# Stepwise substitutions in a nanobody against a HicB-like antitoxin

Target sequence: MKAVYPIIMRNCKRNYYPYFIDIPDFDISLHAEDPYSGMQAARHRIVDEIDMLAENGKNIPRSNYIIPTSYQADIITLVDVDTNEFYNEKFEHENERHLSYN

Starting nanobody (VHH): EVQLVESGGGLVQPGGSLRLSCAASGYSISGLTMGWYRQAPGKGREFVAAITPGGRTYYADSVKGRFTISRDNSKNTVYLQMNSLRAEDTAVYYCAAWGYIRGYQQYWGQGTQVTVSS

Co-folded model of the target and the binder:
């Protein structure tokens, strides 16, 4: 399944995982060290949530391309996910790093 | 404080079977993708298998059809059933958890040795 969702990030200015990430379509919140890791965490969390929703026979939010304009945030962006390829890409990358043989 | 502890490794003859277990403590695995990696002497760590929270499984081509990953969330445990073992399966096998716990992190166990030798 390929989909796109907005995420909302703000720096909470704390010492430990200072970025708060909101994923409104799934009602999920995360914390991260920086925006890059926040986007990675959001993509992963969305993939796992879709997997759990599908397993439980629940409705999966459709793609949402709308950038929210009424948030107090440092960064608002869209993230793309592919639930069929996410773990394939992750694990094939790991295998390729270990294939350097003569 | 998330801890992963592997068990079930040992010495086995080619063609034999072993079942590895990974017991998690300090956090529930029910919302996490869990996996197995292995590392042979002098080589890098290699992906073996993974299982998502929804039960979708992934396997390296080298083990597909011979190994089966499963999970028992009520026991907070992940398993790797290894059948038709070959000498090239000899490695230290590591359990891994990947996903959101206390921030976005990946966790590893200490490993269990599997040796396939006649």
């Amino acid at each position: 399944m390929k989909a796109v969702y907005p995420i909302i990030m703000r720096n909470c200015k704390r010492n430990y995982y200072p970025y708060f990430i909101d994923i409104p379509d799934f009602d999920i919140s995360l914390h991260a060290e920086d925006p890059y890791s926040g986007m990675q965490a959001a993509r992963h969390r969305i993939v796992d949530e879709i997997d759990m929703l599908a397993e439980n026979g629940k409705n999966i939010p459709r793609s949402n391309y709308i950038i929210p304009t009424s948030y107090q945030a440092d960064i608002i962006t869209l993230v793309d996910v592919d639930t069929n390829e996410f773990y394939n890409e992750k694990f094939e990358h790991e295998n390729e790093r270990h294939l350097s043989y003569n | 404080e998330v801890q992963l502890v592997e068990s079930g490794g040992g010495l086995v003859q080619p063609g034999g079977s072993l079942r590895l277990s990974c017991a998690a403590s300090g956090y529930s695995i029910s919302g996490l993708t869990m996996g197995w990696y292995r590392q042979a002497p002098g080589k890098g760590r290699e992906f073996v298998a993974a299982i998502t929270p929804g039960g979708r499984t992934y396997y390296a081509d080298s083990v597909k059809g011979r190994f089966t990953i499963s999970r028992d969330n009520s026991k907070n445990t992940v398993y790797l059933q290894m059948n038709s073992l070959r000498a090239e399966d000899t490695a230290v096998y590591y359990c891994a958890a990947w996903g959101y716990i206390r921030g976005y992190q990946q966790y590893w166990g200490q490993g269990t040795q599997v040796t396939v030798s006649s």

The target was a HicB-like antitoxin domain-containing protein from Companilactobacillus. The site considered here comprised helical residues between S37 and E55 and between Y87 and E94, a strand at H31 and A32, and loop residues including Y17, E33, N95 and E96. It mixed aromatic and charged side chains.

All structures were computed, and every statement about binding rests on a prediction for the interface, not a measurement. Numbering is sequential along each chain, with no antibody scheme applied. Each step substituted binder residues in the incumbent, the best design so far, and was compared with it. The first incumbent was the starting nanobody, which could not be placed reliably on the target.

## Step 1: Y to I at position 58, Y to K at position 100

Predicted affinity decreased when these CDR2 and CDR3 tyrosines became a branched hydrocarbon and a flexible cation. Neither design had a dependable pose, so contacts could not explain the difference.

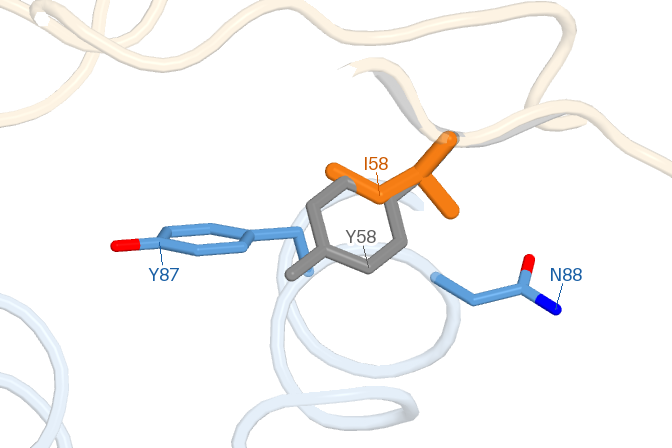
Y to I at position 58 near target Y87 and N88, with the old side chain gray, the new one orange and target residues blue. Each close-up shows one of several predicted models, with close polar atoms joined by dashes; the text follows the consensus of the predictions, so the two can differ.

## Step 2: G to Y at position 54, Y to H at position 104

Adding a ring to CDR2 and shrinking one in CDR3 made the modelled interaction weaker. The binder's placement remained uncertain.

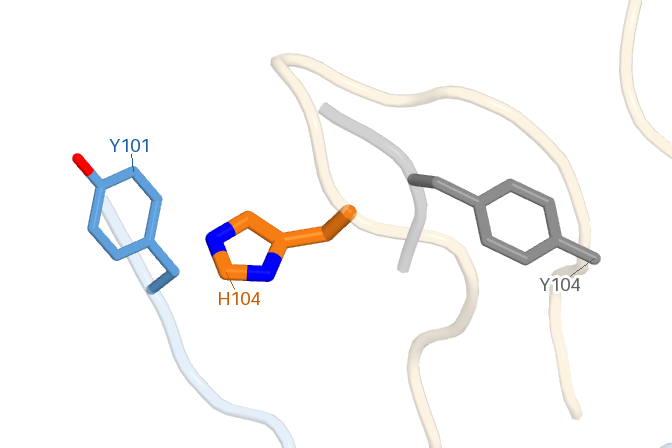
Y to H at position 104, with target Y101.

## Step 3: R to K at position 56, Y to R at position 58, W to D at position 98

This set lowered predicted affinity. It retained a positive charge at 56 and replaced aromatics in CDR2 and CDR3 with charged groups, without producing a defined interface.

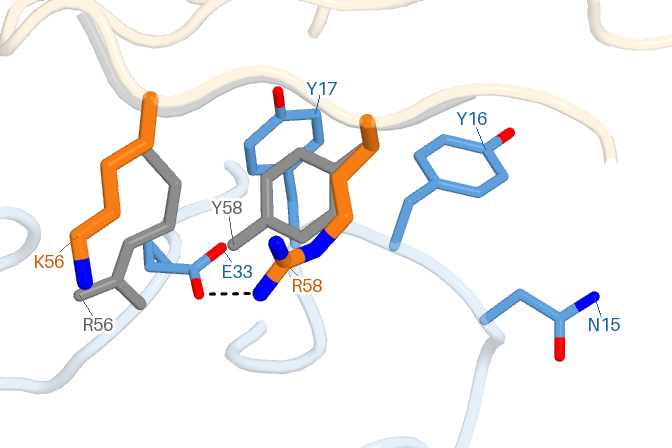
Y to R at position 58 and R to K at position 56, with target N15, Y16, Y17 and E33.

## Step 4: R to F at position 56, W to Y at position 98, Y to W at position 104

The modelled interaction weakened with one new ring in CDR2 and two aromatic exchanges in CDR3. No reliable pose emerged to show why.

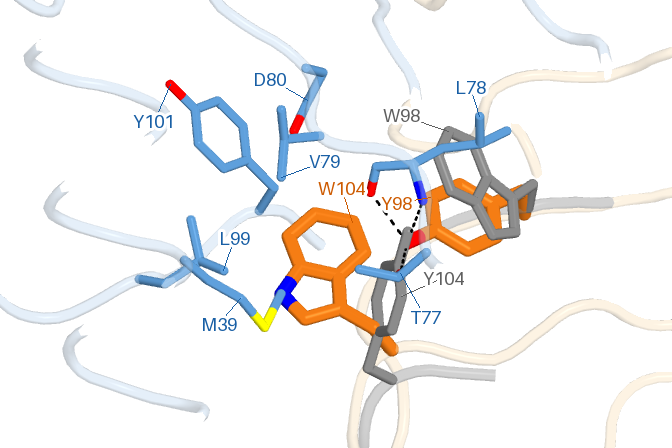
Y to W at position 104 and W to Y at position 98, with target residues including M39, L78 and V79.

## Step 5: P to S at position 53, G to N at position 54

Predicted affinity fell with these adjacent CDR2 substitutions. Proline and glycine often shape turns, but any effect on target contacts was unresolved.

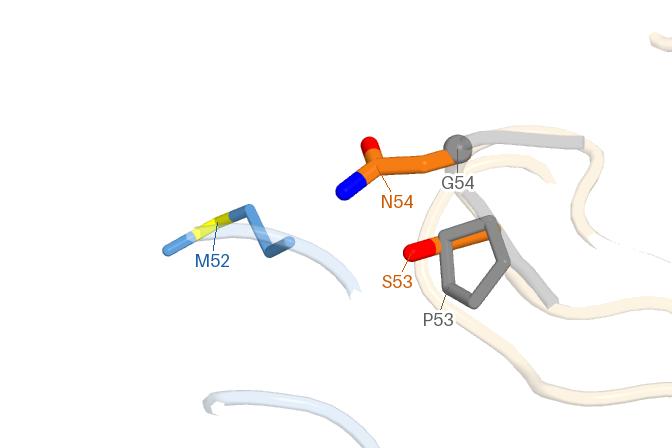
G to N at position 54 and P to S at position 53, with target M52.

## Step 6: T to D at position 52, Y to H at position 104

An acid in CDR2 combined with histidine in CDR3 gave a weaker modelled interaction. The complex was again too uncertain to interpret.

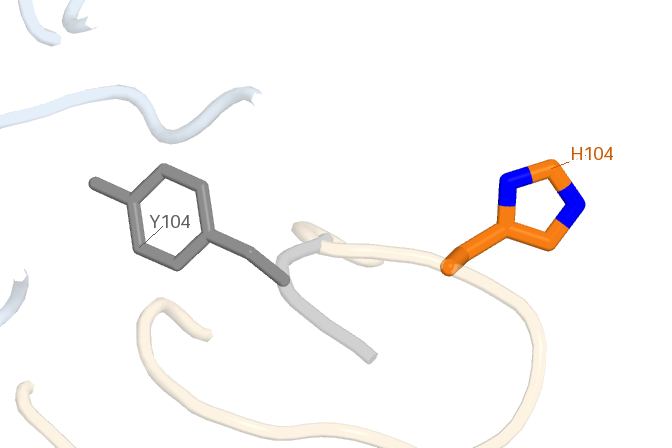
Y to H at position 104, with no target residue close enough to draw.

## Step 7: T to S at position 52, Y to L at position 100

Removing a methyl group in CDR2 and exchanging a CDR3 ring for leucine decreased predicted affinity. Neither new residue could be assigned a partner.

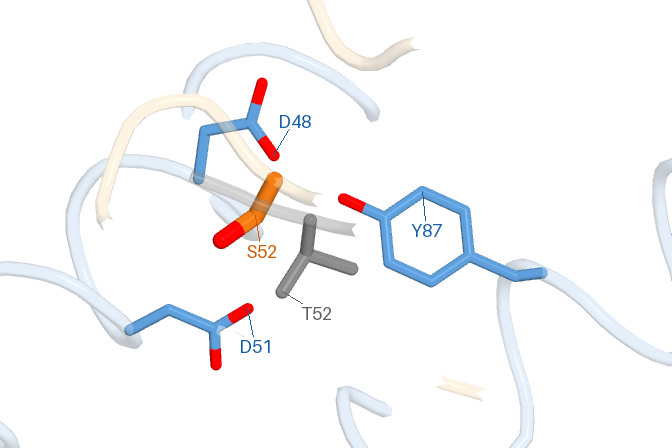
T to S at position 52, with target D48, D51 and Y87.

## Step 8: G to F at position 54, Y to L at position 104

With these more hydrophobic residues in CDR2 and CDR3, the modelled interaction became weaker. The binder still lacked a settled position.

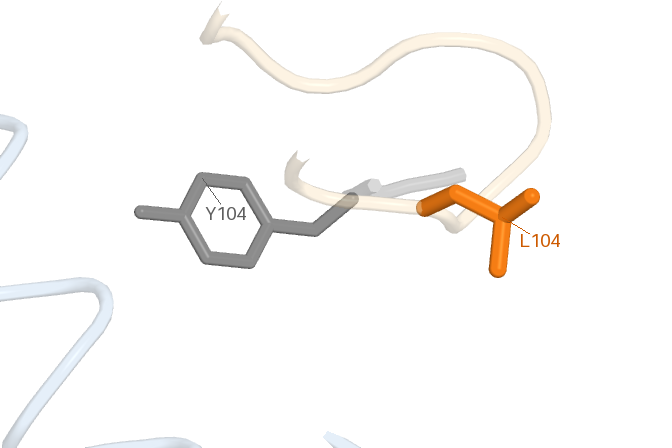
Y to L at position 104, with no target residue within drawing range.

## Step 9: T to N at position 33, Y to F at position 58, Y to K at position 100

One substitution in each CDR reduced predicted affinity, and again no trustworthy contacts were available. The starting nanobody remained the incumbent.

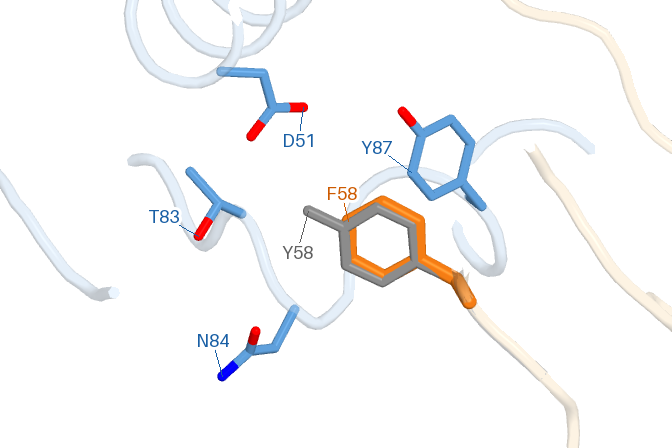
Y to F at position 58, with target D51, T83, N84 and Y87.

## Step 10: Y to L at position 100, R to G at position 102

Predicted affinity increased greatly with this CDR3 pair, and both substitutions were carried forward. A defined pose appeared, in which binder G102 formed a backbone-to-backbone hydrogen bond with target H31 and binder L100 lightly touched target L30 and H31.

Replacing a long cation with glycine may have let the loop approach the target strand closely enough to pair with it. Leucine at 100 had not been sufficient alongside serine at 52 in step 7, but glycine at 102 was never tested alone, so the gain belonged to the pair.

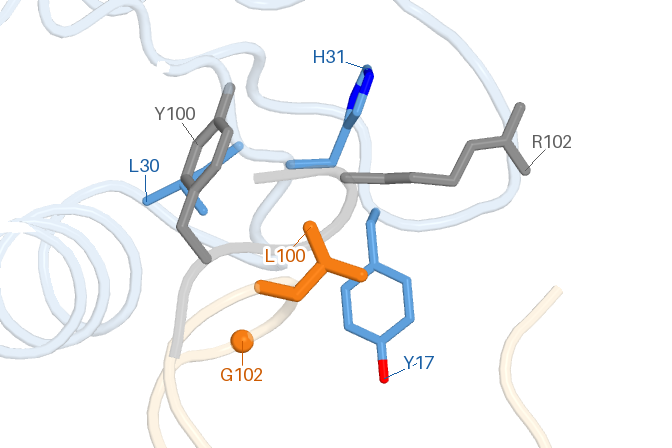
R to G at position 102 and Y to L at position 100, with target Y17, L30 and H31.

## Step 11: G to L at position 99, Y to K at position 104

The modelled interaction probably became weaker with these CDR3 substitutions, and the incumbent was kept. Binder G99 had grazed target L30, A41 and R45, whereas L99 had no consistent partner. Binder Y104 had packed against target Y36 and S37, whereas K104 only brushed target Y17.

The pose shifted. Binder Q105 gained a hydrogen bond to the backbone of target S37, but binder I101 lost its packing on target Y17 and binder G102 its bond to target H31. Those losses may have outweighed the new bond.

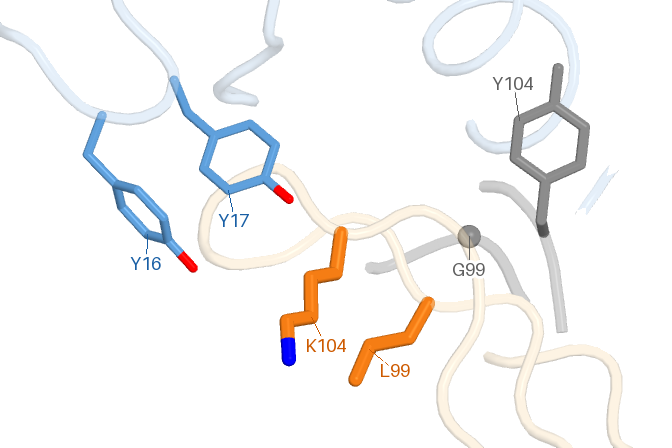
Y to K at position 104 and G to L at position 99, with target Y16 and Y17.

## Step 12: T to A at position 33, R to N at position 56, I to V at position 101

Predicted affinity dropped sharply with a smaller residue in each CDR, and the pose became unreliable. In the incumbent, binder T33 hydrogen-bonded to target H44 and D48 and packed on target F91. Binder R56 lightly contacted target D51 and Y87, and binder I101 rested on target Y17. Alanine lacks threonine's hydrogen-bonding hydroxyl, a plausible cause that this step did not isolate.

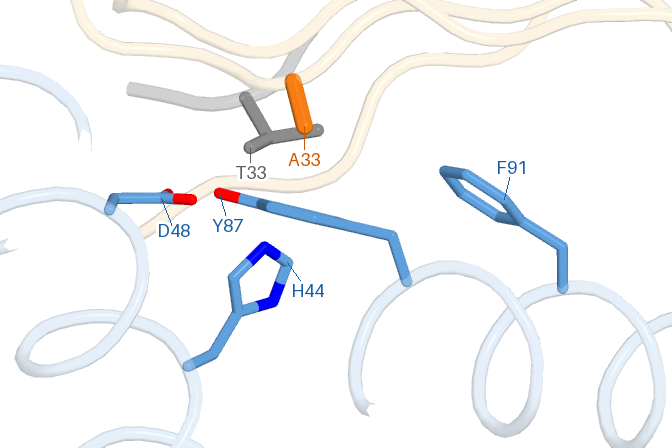
T to A at position 33, with target H44, D48, Y87 and F91.

## Step 13: P to E at position 53, G to P at position 99, I to L at position 101

These substitutions in CDR2 and CDR3 left the modelled interaction much weaker, with no dependable pose. Binder P53 had packed against target D48 and M52, so glutamate there may have been repelled by the aspartate. Proline at 99 would also constrain the CDR3 backbone, while leucine at 101 reshaped the side chain that had met target Y17.

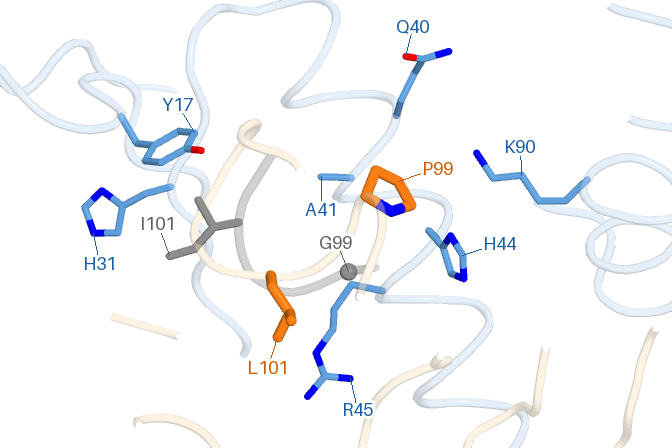
I to L at position 101 and G to P at position 99, with target residues including Y17, H31, H44 and R45.

## Step 14: G to R at position 99, Y to F at position 107

A large decrease in predicted affinity followed these CDR3 substitutions, and the placement became uncertain. Binder Y107 had no steady contact to lose. Binder G99 had lain beside target R45, suggesting that arginine at 99 brought like charges together.

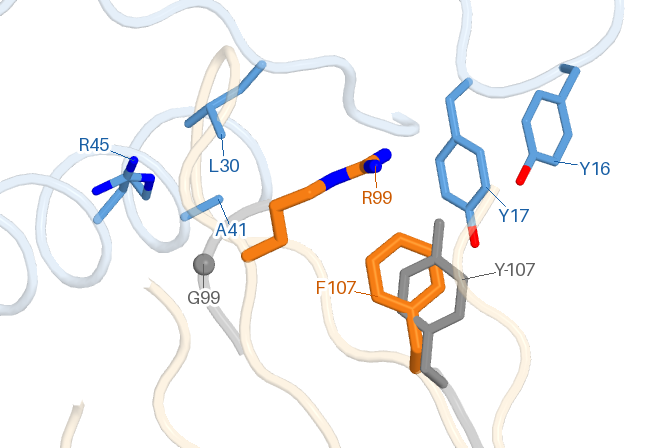
G to R at position 99 and Y to F at position 107, with target Y16, Y17, L30, A41 and R45.

## Step 15: G to R at position 54, W to D at position 98

The modelled interaction weakened greatly, leaving no reliable pose. In CDR2, the backbone of G54 had hydrogen-bonded to target D51, and in CDR3, W98 had packed against target H44 and F91. A small carboxylate could hardly replace that broad aromatic surface, although arginine at 54 may also have disturbed its loop.

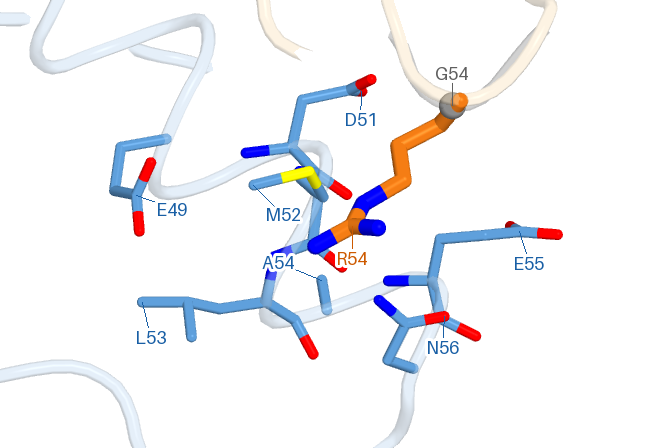
G to R at position 54, with target residues including E49, D51, M52 and E55.

## Step 16: T to I at position 52, I to T at position 101, Y to E at position 104

Predicted affinity rose substantially, and all three substitutions entered the incumbent. In CDR2, T52 had hydrogen-bonded to target D51 and packed on target Y87, whereas I52 packed against both. In CDR3, T101 preserved the packing on target Y17, perhaps because threonine branches like isoleucine. Binder E104 gave up the tyrosine's contacts with target Y36 and S37 and only grazed target E33.

Binder G99 also gained a backbone hydrogen bond to target R45. That bond and the hydrophobic packing at 52 may have helped, but the contacts did not clearly account for so large a gain.

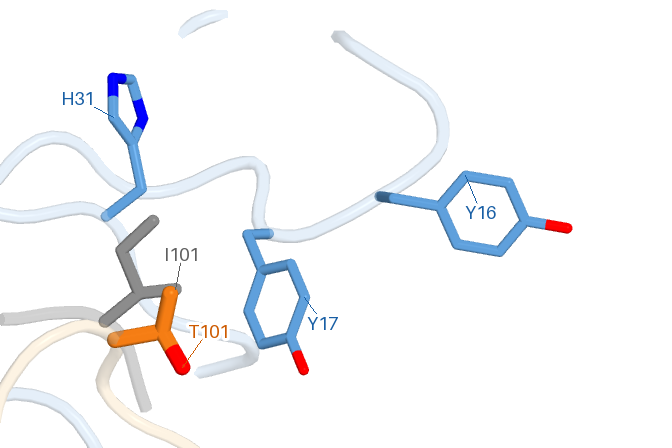
I to T at position 101, with target Y16, Y17 and H31.

## Step 17: G to I at position 99, Q to I at position 106

The modelled interaction became stronger with these CDR3 isoleucines, and both were retained. Binder I99 lost glycine's backbone bond to target R45 and had no steady partner. Binder I106 packed against target E94, where glutamine had made no lasting contact.

The pose shifted and engaged the framework. Binder Y37 hydrogen-bonded to the backbone of target F91 and packed on target E94, while binder R45 bonded to the backbone of target E94. Meanwhile, binder Y27 and L32 lost contact with target R45, and binder T33 lost its backbone bond to target D48. The new contacts apparently outweighed the losses, though neither isoleucine could be credited alone.

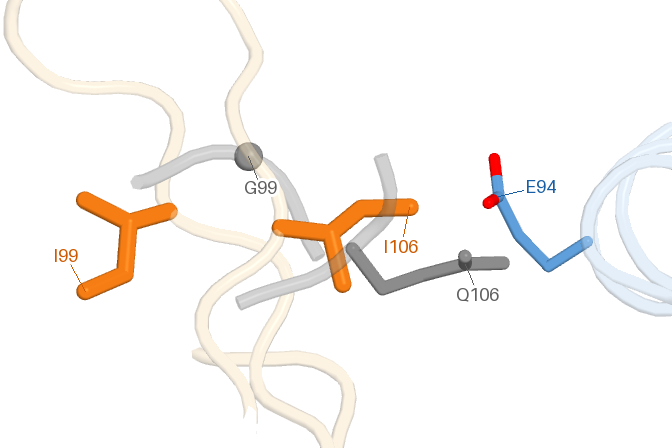
G to I at position 99 and Q to I at position 106, with target E94.

## The overall best design

Final sequence: EVQLVESGGGLVQPGGSLRLSCAASGYSISGLTMGWYRQAPGKGREFVAAIIPGGRTYYADSVKGRFTISRDNSKNTVYLQMNSLRAEDTAVYYCAAWILTGGEQIYWGQGTQVTVSS

This design combined the substitutions of steps 10, 16 and 17. Its predicted affinity was far higher than that of the starting nanobody, and its interface was modelled with confidence.

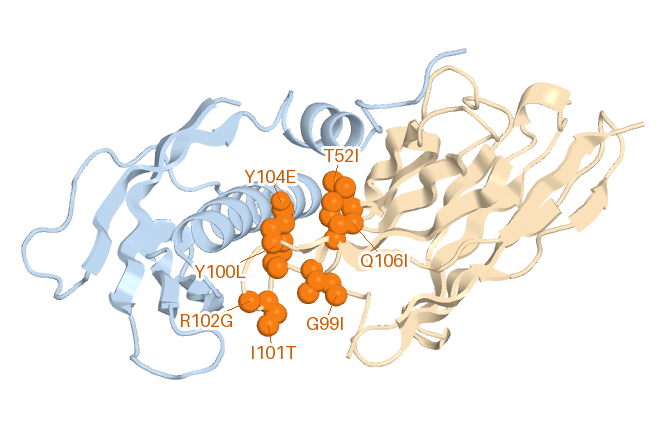
The final complex, with the target pale blue, the binder pale orange and side chains differing from the start as orange spheres.

## What the predictions favored for this target

The predictions favored a CDR3 that paired with the target backbone. Binder G102 and G103 bonded to target H31, and G102 also to target E33. Beside them, binder T101 packed on target Y17, and aliphatic L100 on target A41, H44 and R45. In the final pose, binder E104 formed a salt bridge with target K90, a hydrogen bond with target H44 and a backbone bond with target S37, which suited an acid at that position.

Around target Y87 and F91, the models favored aromatic and hydrophobic side chains at binder F47, A50, I52, Y58 and W98, with the hydroxyl of T33 available to target H44. The acidic face of the neighboring helix accommodated binder P53 against target D48 and a cation, binder R56, bridging target D51 and E55. Binder Y37, I106 and W108 packed on target E94, and binder R45 and F47 hydrogen-bonded to the target stretch from E94 to E96.

The combinations to avoid, by these predictions, included those that removed the hydroxyl at 33 or the ring at 98, or placed an acid at 53 or arginine at 99. Position 99 did tolerate bulk, as isoleucine in a shifted pose. Because every step changed several residues, these preferences remained inferences about individual positions.